User: The target is a GSKIP domain-containing protein from Ditrysia.

Target sequence: MHSSKLNRSSNKYKGDMSAERVLDAQTWPAEAEAAIGDIRRHVRAASVSSRLRSHHRIYINLTTLEDHTYCIEMSAAGFRVVGRKYDDVSLTGHVNYETPYALLNNISQKYKESFGDELMTKLLHLAGAPEGR

Starting binder: QSEDEDEMYLYEITLEFGGKRRTVNFTPPKGQLTIPVIQFLNKYPGAKLTVKRLSRLRRRRRRRRR

Computed backbone of the complex, before any changes:
């Protein structure tokens, strides 16, 4: 076993490529689950696909409050609709959003209304309804 | 500074209305707070809302460690 030296002979910039590139590959599952948790009350269903797997992409199957289904690709380029059914990647939508929230704001009117409705309900509960909680 | 849309913040919203002071927490996406606040204040004259941004949602949003 005699590899006298790395062929690239490069004292890599560890600071340049270490955390972020590894984070892309290793933090996406946790970020996908966190995003799903934040939006779960504002969509009918959302879960990480177990069928579509890639080294650098995570797919989220989502049903909006309008009962429309989507498959969303999460990658370093952002969040993009890639299908209109679970596990479907046939759609060539090219718009990447920086957050799943921005994506949902674009494709689901009831998602947008759901956040405002939630806050309004909380405030009305505190102010107008003579409730005990 | 002006690009906070990838982050969510925990807000503490205090309502003073009808002689009572009540507080709720709310964690919206960027830009989802203003419209419902305005709508509520228009509907409840005399209400006072204090909106305080506490901090970023650290459990999930701060996964850039290492």
């Amino acid at each position: 076993m005699h590899s006298s030296k790395l062929n690239r002979s490069s004292n890599k910039y560890k600071g340049d490529m270490s955390a972020e590139r590894v984070l892309d590959a290793q933090t996406w599952p946790a970020e996908a689950e966190a995003a799903i948790g934040d939006i779960r009350r504002h969509v009918r269903a959302a879960s990480v696909s177990s069928r579509l797997r890639s080294h650098h992409r995570i797919y989220i199957n989502l049903t909006t409050l309008e009962d429309h289904t989507y498959c969303i690709e999460m990658s370093a380029a952002g969040f993009r609709v890639v299908g209109r059914k679970y596990d479907d990647v046939s759609l060539t939508g090219h718009v990447n959003y920086e957050t799943p929230y921005a994506l949902l704001n674009n494709i689901s009117q009831k998602y947008k209304e759901s956040f405002g409705d939630e806050l309004m309900t909380k405030l009305l509960h505190l102010a107008g309804a003579p409730e005990g909680r | 500074q002006s690009e906070d849309e990838d982050e969510m913040y925990l807000y503490e919203i205090t309502l003073e209305f009808g002689g009572k002071r009540r507080t709720v927490n709310f964690t919206p996406p960027k830009g989802q707070l203003t419209i419902p606040v305005i709508q509520f204040l228009n509907k409840y004259p005399g209400a006072k809302l204090t909106v305080k941004r506490l901090s970023r949602l650290r459990r999930r949003r701060r996964r850039r460690r290492r």

Advisor: Every structure and outcome here is a computed prediction, not a laboratory measurement.

User: Would the binder variant E5->K/P36->Y be preferred over the starting design?

Advisor: No, the start is predicted to bind better and remains the working design. The mutations reverse a loop charge and put an aromatic ring in the first helix, but neither design has a reliable placement on the target to explain the difference.

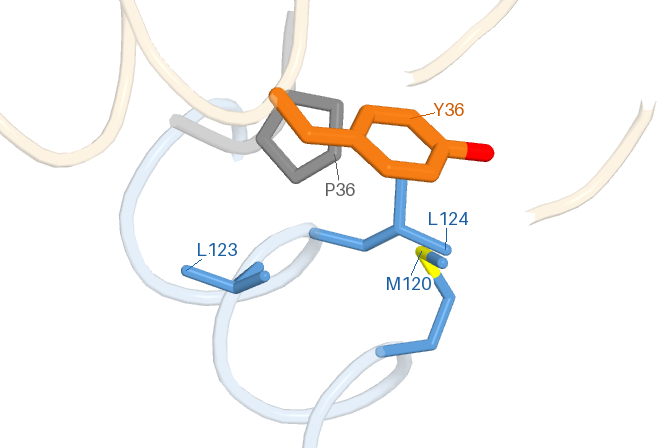
P36->Y near target M120, L123 and L124, with the old side chain overlaid in gray, the new one in orange and target residues in blue. Dashes in these pictures mark polar contacts in a single prediction; the description keeps to bonds found in a majority of the models.

User: What does L15->Q/R22->G do to the strength of the complex?

Advisor: It is predicted to weaken it. The first strand loses a hydrophobic side chain and the second gains a flexible glycine. Both placements are uncertain, so no particular contact can be blamed.

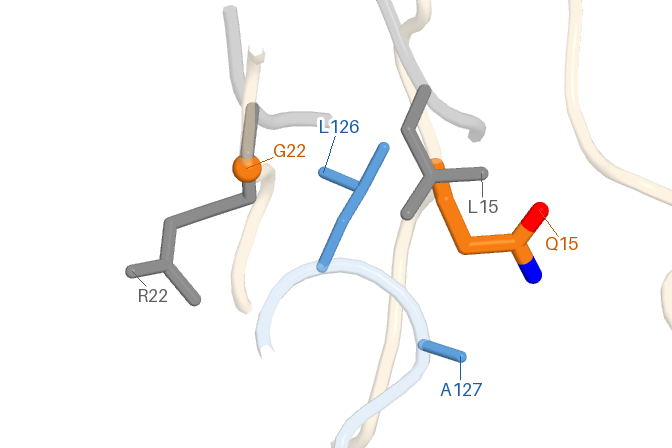
L15->Q/R22->G overlaid near target L126 and A127.

User: Is M8->L/Q32->I favourable or unfavourable for binding?

Advisor: Favourable in the prediction, and it becomes the working design. The binder now docks convincingly, with its loop residue L8 against target Y101 and F115, and I32 in its first helix also against F115. Branched hydrophobic side chains plausibly suit this aromatic patch, though neither mutation can take sole credit.

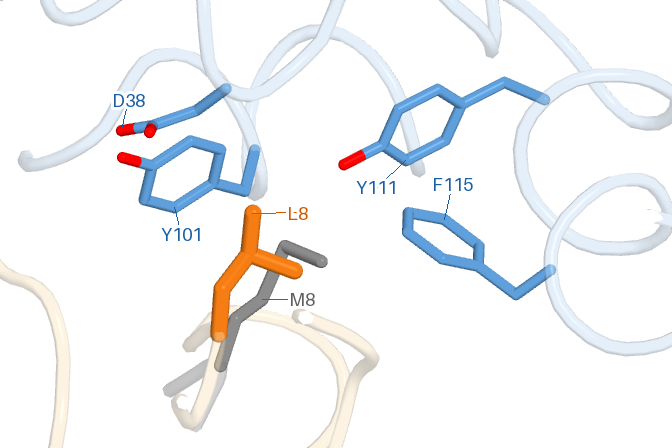
M8->L overlaid near target D38, Y101, Y111 and F115.

User: Is R22->Y/R60->E predicted to be the better binder?

Advisor: No, it is predicted to be far worse. Binder R22 lies against target L126, and R60 in the second helix grazes target E31, F79 and E98, whereas the variant has no dependable placement. A glutamate near two target glutamates may be repelled.

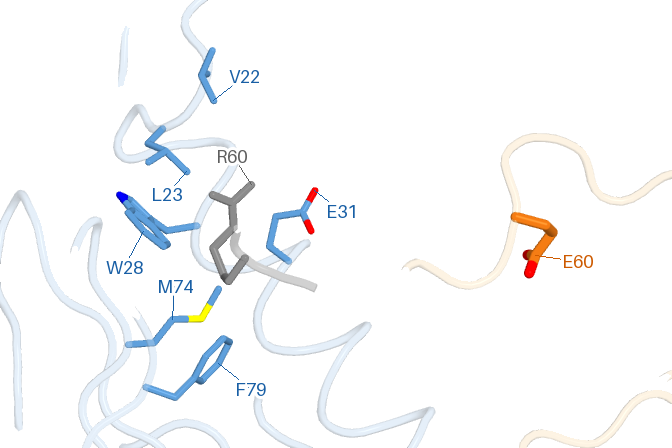
R60->E overlaid near target W28, E31, M74 and F79.

User: Would L8->H/R61->K be preferred over the working design?

Advisor: No, the working design is expected to bind far better. Its L8 contacts target Y101 and F115, and its second-helix R61 forms a salt bridge with target E98. The variant cannot be placed reliably. Since lysine keeps the charge, the more polar histidine is the likelier cause.

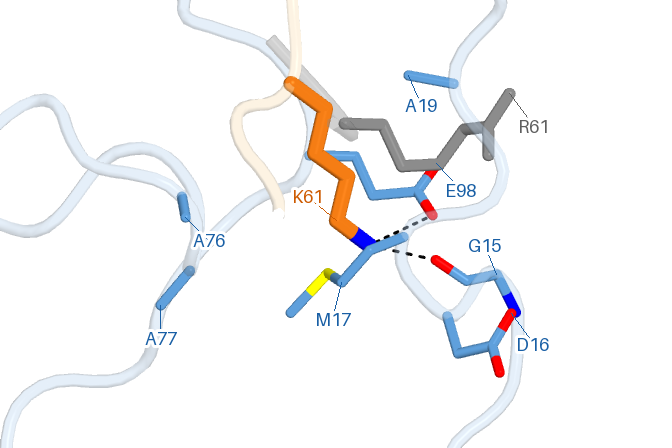
R61->K near target D16, A76 and E98.

User: How does D6->E/L8->R affect the complex?

Advisor: It greatly weakens predicted binding. In the binder's loop, D6 makes a backbone hydrogen bond to target T99 and touches A102, while L8 meets the aromatic patch. The variant's docking is uncertain, perhaps because the longer acid fits poorly or arginine puts charge against a hydrophobic surface.

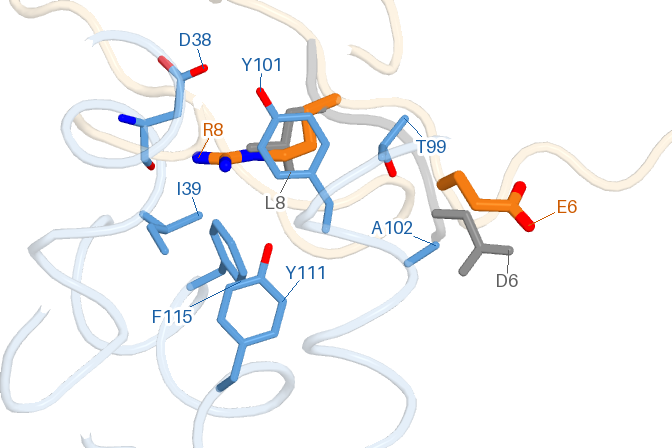
D6->E/L8->R overlaid near target T99, Y101, A102 and F115.

User: State whether L15->M/P36->T/K52->E/R60->W is favourable or unfavourable.

Advisor: Favourable, as modelled, and all four mutations carry forward. Where binder R60 made only glancing contact, W60 nestles against target A35, F79, T99, P100 and Y101. Binder M15 adds target L123 to L126 and A127, and T36 keeps target L119 while trading G116 for M120. Position 52, in the third strand, has no lasting contact either way. The binder shifts, and its I32 reaches target K112. Tryptophan's broad ring is a plausible source of the gain, but its effect is not isolated.

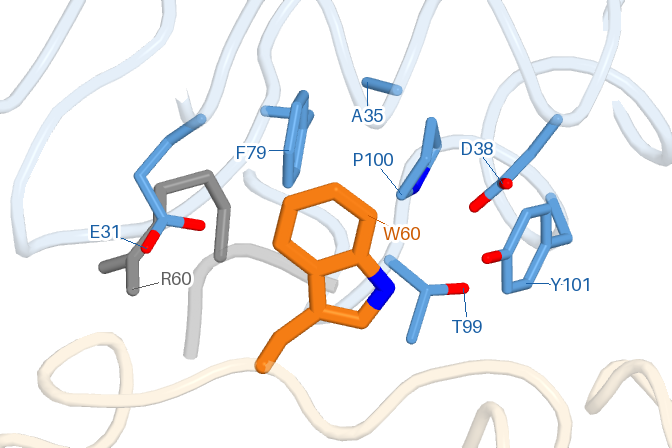
R60->W among target A35, F79, T99, P100 and Y101.

User: Is Q39->W/F40->Y the better binder here?

Advisor: No, it is predicted to be worse. In the first helix, W39 loses glutamine's light touch on target M120. Binder F40 covers target M120, L123, L124 and A127, but Y40 keeps only the first two, suggesting that a hydroxyl suits this nonpolar surface poorly. The binder also moves, breaking its D6 hydrogen bond to target N105.

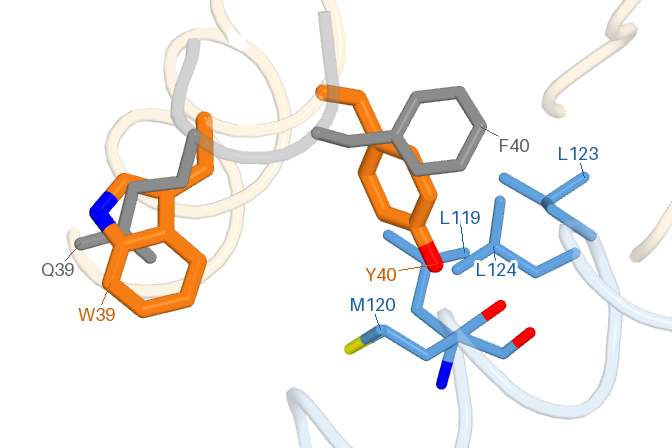
Q39->W/F40->Y overlaid near target L119, M120, L123 and L124.

User: Would R22->Y/R58->H be preferred for engaging the target?

Advisor: No, the working design is predicted to bind better. Binder Y22 keeps target L126 and adds A127. However, loop residue R58 contacts target A34 and forms a salt bridge with D38, while H58 only brushes D38 and Y101 in a shifted complex. A shorter, mostly neutral histidine probably cannot replace that charge pair.

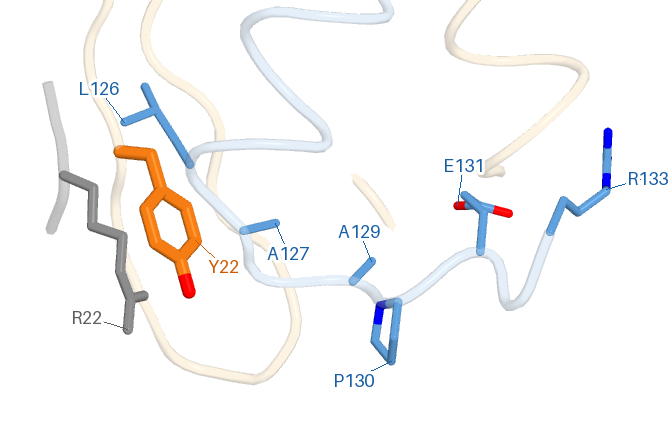
R22->Y near target L126, A127 and A129.

User: What does F26->V/K43->R do to binding strength?

Advisor: It strengthens predicted binding, giving a new working design. In the second strand, F26 touches target F115, E118, L119 and K122, while the smaller V26 keeps only L119. Binder I13 takes over from L49 against target L123, and helix position 43 has no persistent contact before or after. These contacts do not readily explain the gain.

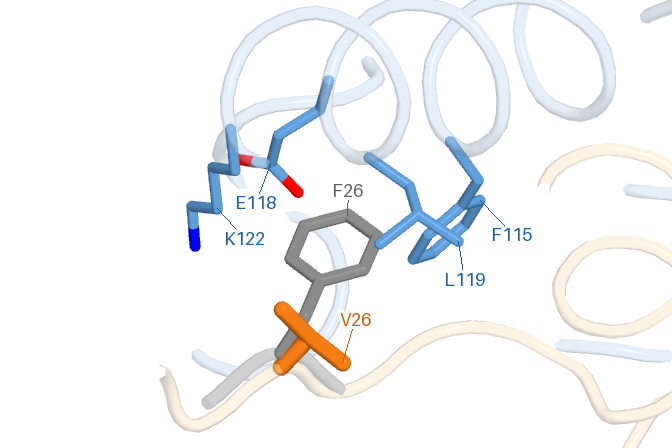
F26->V near target F115, E118, L119 and K122.

User: Is F17->L/R64->H favourable or unfavourable?

Advisor: Unfavourable, by prediction. Binder position 17, in the first strand, meets target A127 with either side chain, and position 64 in the second helix stays unengaged. The binder shifts, but the contacts offer no clear cause.

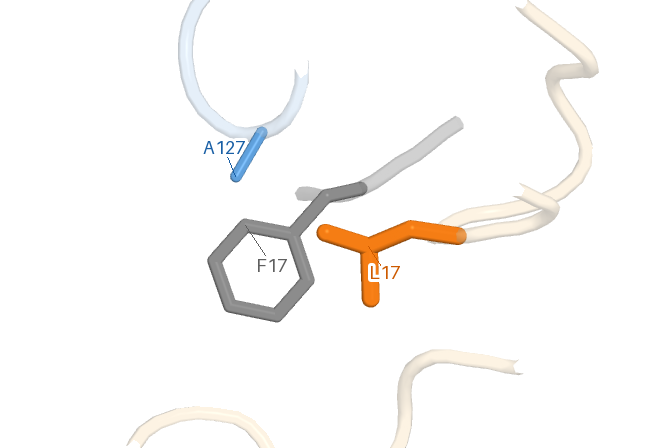
F17->L beside target A127.

User: Is R22->Q/Q39->E expected to bind better?

Advisor: No, it is expected to bind worse. Binder Q22 still touches target L126 but lacks arginine's hydrogen bond to the A129 backbone, possibly for want of reach. E39 skims target M120 just as Q39 does. The binder moves and loses the bond from its D6 to target N105.

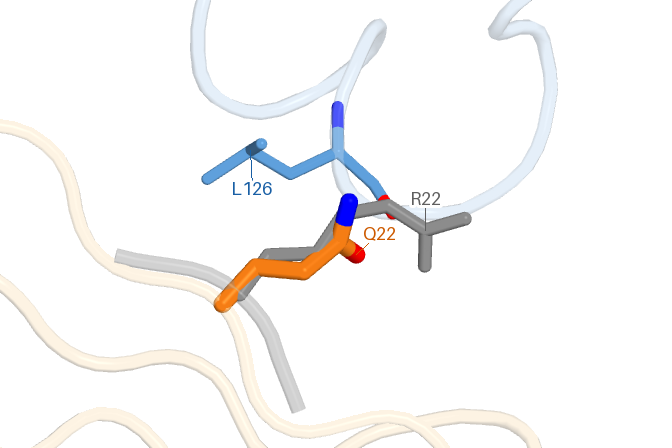
R22->Q overlaid beside target L126.

User: Would L8->F/R64->A be preferred over the working design?

Advisor: No, its predicted binding is weaker. Binder F8 keeps target Y101 but exchanges F115 for the acidic D38, while position 64 still makes no stable contact. The larger ring may displace the loop, since binder D6 also loses target A102 and N105.

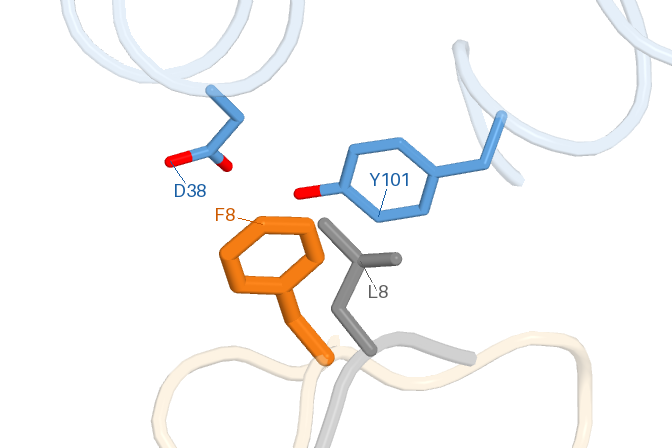
L8->F overlaid near target D38 and Y101.

User: What does L33->I/T36->S do to the complex?

Advisor: It sharply weakens modelled binding. In the first helix, L33 grazes target L119 and T36 rests on L119 and M120, but the variant has no trustworthy docking. Serine lacks threonine's methyl group and isoleucine branches nearer the backbone, so either could disturb a close fit.

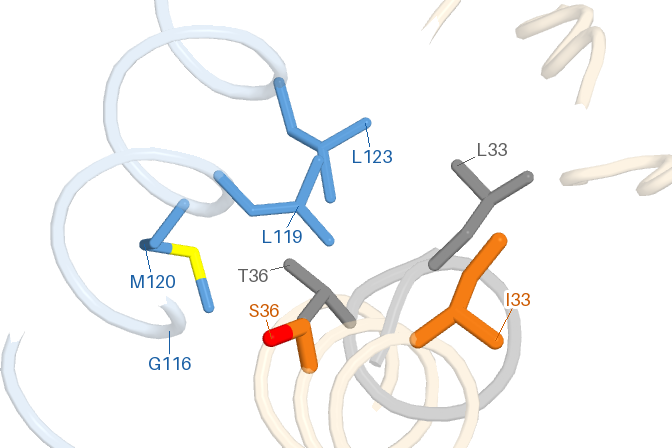
L33->I/T36->S near target G116, L119, M120 and L123.

User: State whether R58->A/R62->L helps or hurts binding.

Advisor: It is predicted to hurt. In the second helix, L62 reaches target L23 and F79, where R62 had no regular partner. But binder A58 gives up target A34 and the D38 salt bridge, and the binder shifts. As with histidine at 58, losing the charge pair may outweigh new packing elsewhere.

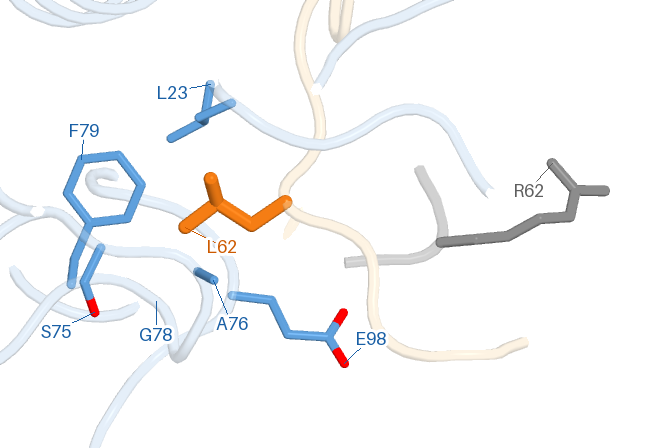
R62->L overlaid near target L23, A76 and F79.

User: Is F40->W/R43->Y predicted to be the better binder?

Advisor: No, it is predicted to be much worse. Binder F40 fits against target M120, L123, L124 and A127, R43 has no consistent contact, and the variant's placement is unreliable. Tryptophan may be too bulky at 40, although Y43 could contribute.

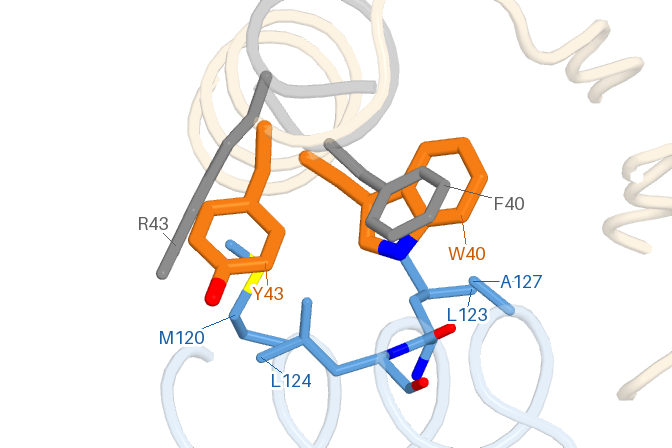
F40->W/R43->Y near target M120, L123, L124 and A127.

User: Would E3->L/L8->M/M15->G/I32->L be preferred for engaging the target?

Advisor: No, the working design is expected to bind far better. Its M15 spans target L123, L126 and A127, whereas G15 hardly reaches L126. In the shifted complex, binder M8 trades target F115 for A102, L32 adds target G116 to F115, and the previously free loop position 3 brushes target V95. Glycine probably costs both packing and strand stability, but the four effects cannot be separated.

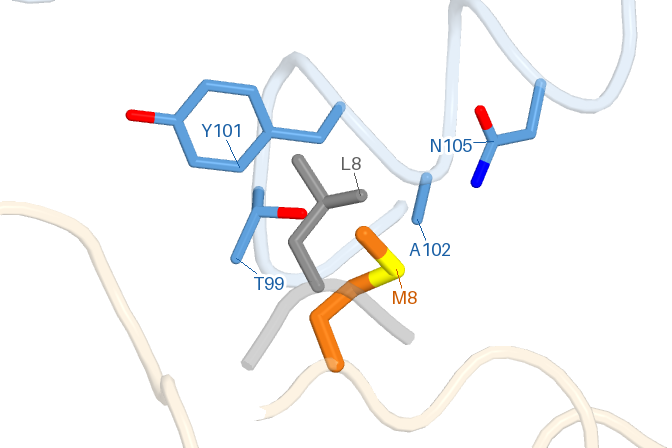
L8->M overlaid near target T99, Y101, A102 and N105.

User: What does P28->T/R62->E do to the strength of the complex?

Advisor: It is predicted to strengthen it, and both mutations are kept. Unlike the unengaged R62, binder E62 forms a salt bridge with target R21. In the second strand, P28 lightly touches target F115 and L119, and T28 only F115. The binder shifts, bringing its V26 against target K122. The new charge pair is a plausible explanation, though T28 may help too.

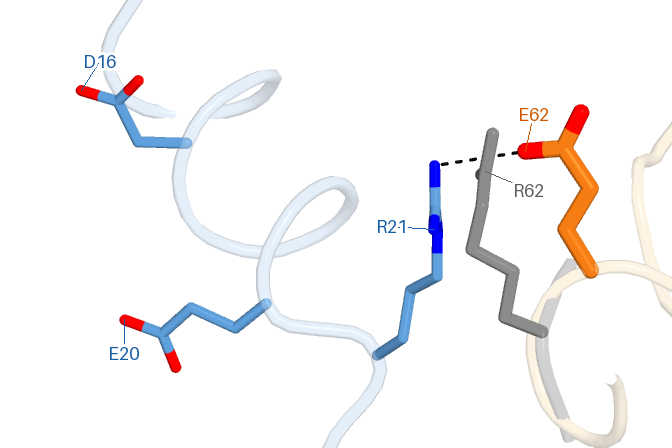
R62->E near target D16, E20 and R21.

User: Which design comes out best overall?

Advisor: The one carrying M8->L/L15->M/F26->V/P28->T/Q32->I/P36->T/K43->R/K52->E/R60->W/R62->E. It has a confidently modelled interface and is predicted to bind far better than the start.

Final binder: QSEDEDELYLYEITMEFGGKRRTVNVTTPKGILTITVIQFLNRYPGAKLTVERLSRLRRWRERRRR

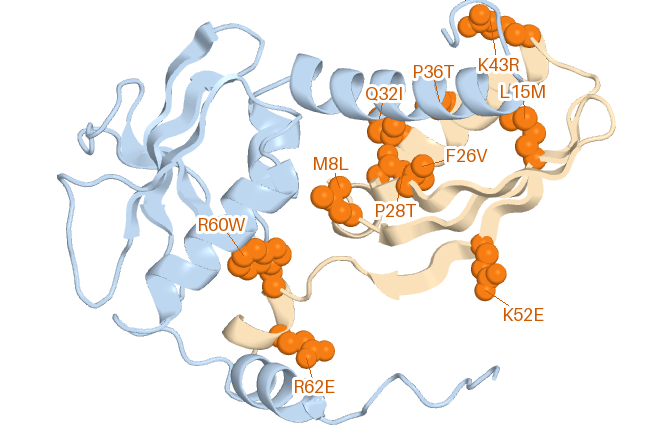
The final complex, with the target pale blue, the binder pale orange and side chains that differ from the start as orange spheres.

User: What does this target want from a binder?

Advisor: The predictions favour hydrophobic packing flanked by matched charges, though every variant combines mutations, so individual preferences are inferred. Branched aliphatic L8 and I32 on the binder cover the target's Y101 and F115 patch, and the large aromatic W60 lies among target A35, F79, P100 and Y101. Binder M15, V26, T36 and F40 present nonpolar groups along the target helix from L119 to A127.

Among polar contacts, the predictions favour positive binder R58 and R61 opposite target D38 and E98, negative E62 opposite target R21, and a short D6 hydrogen-bonding to target N105.

They disfavour variants with polar or aromatic residues at binder position 8, glycine at 15, serine at 36, larger rings at 40, an acid at 60, or replacements for arginine at 22 or 58.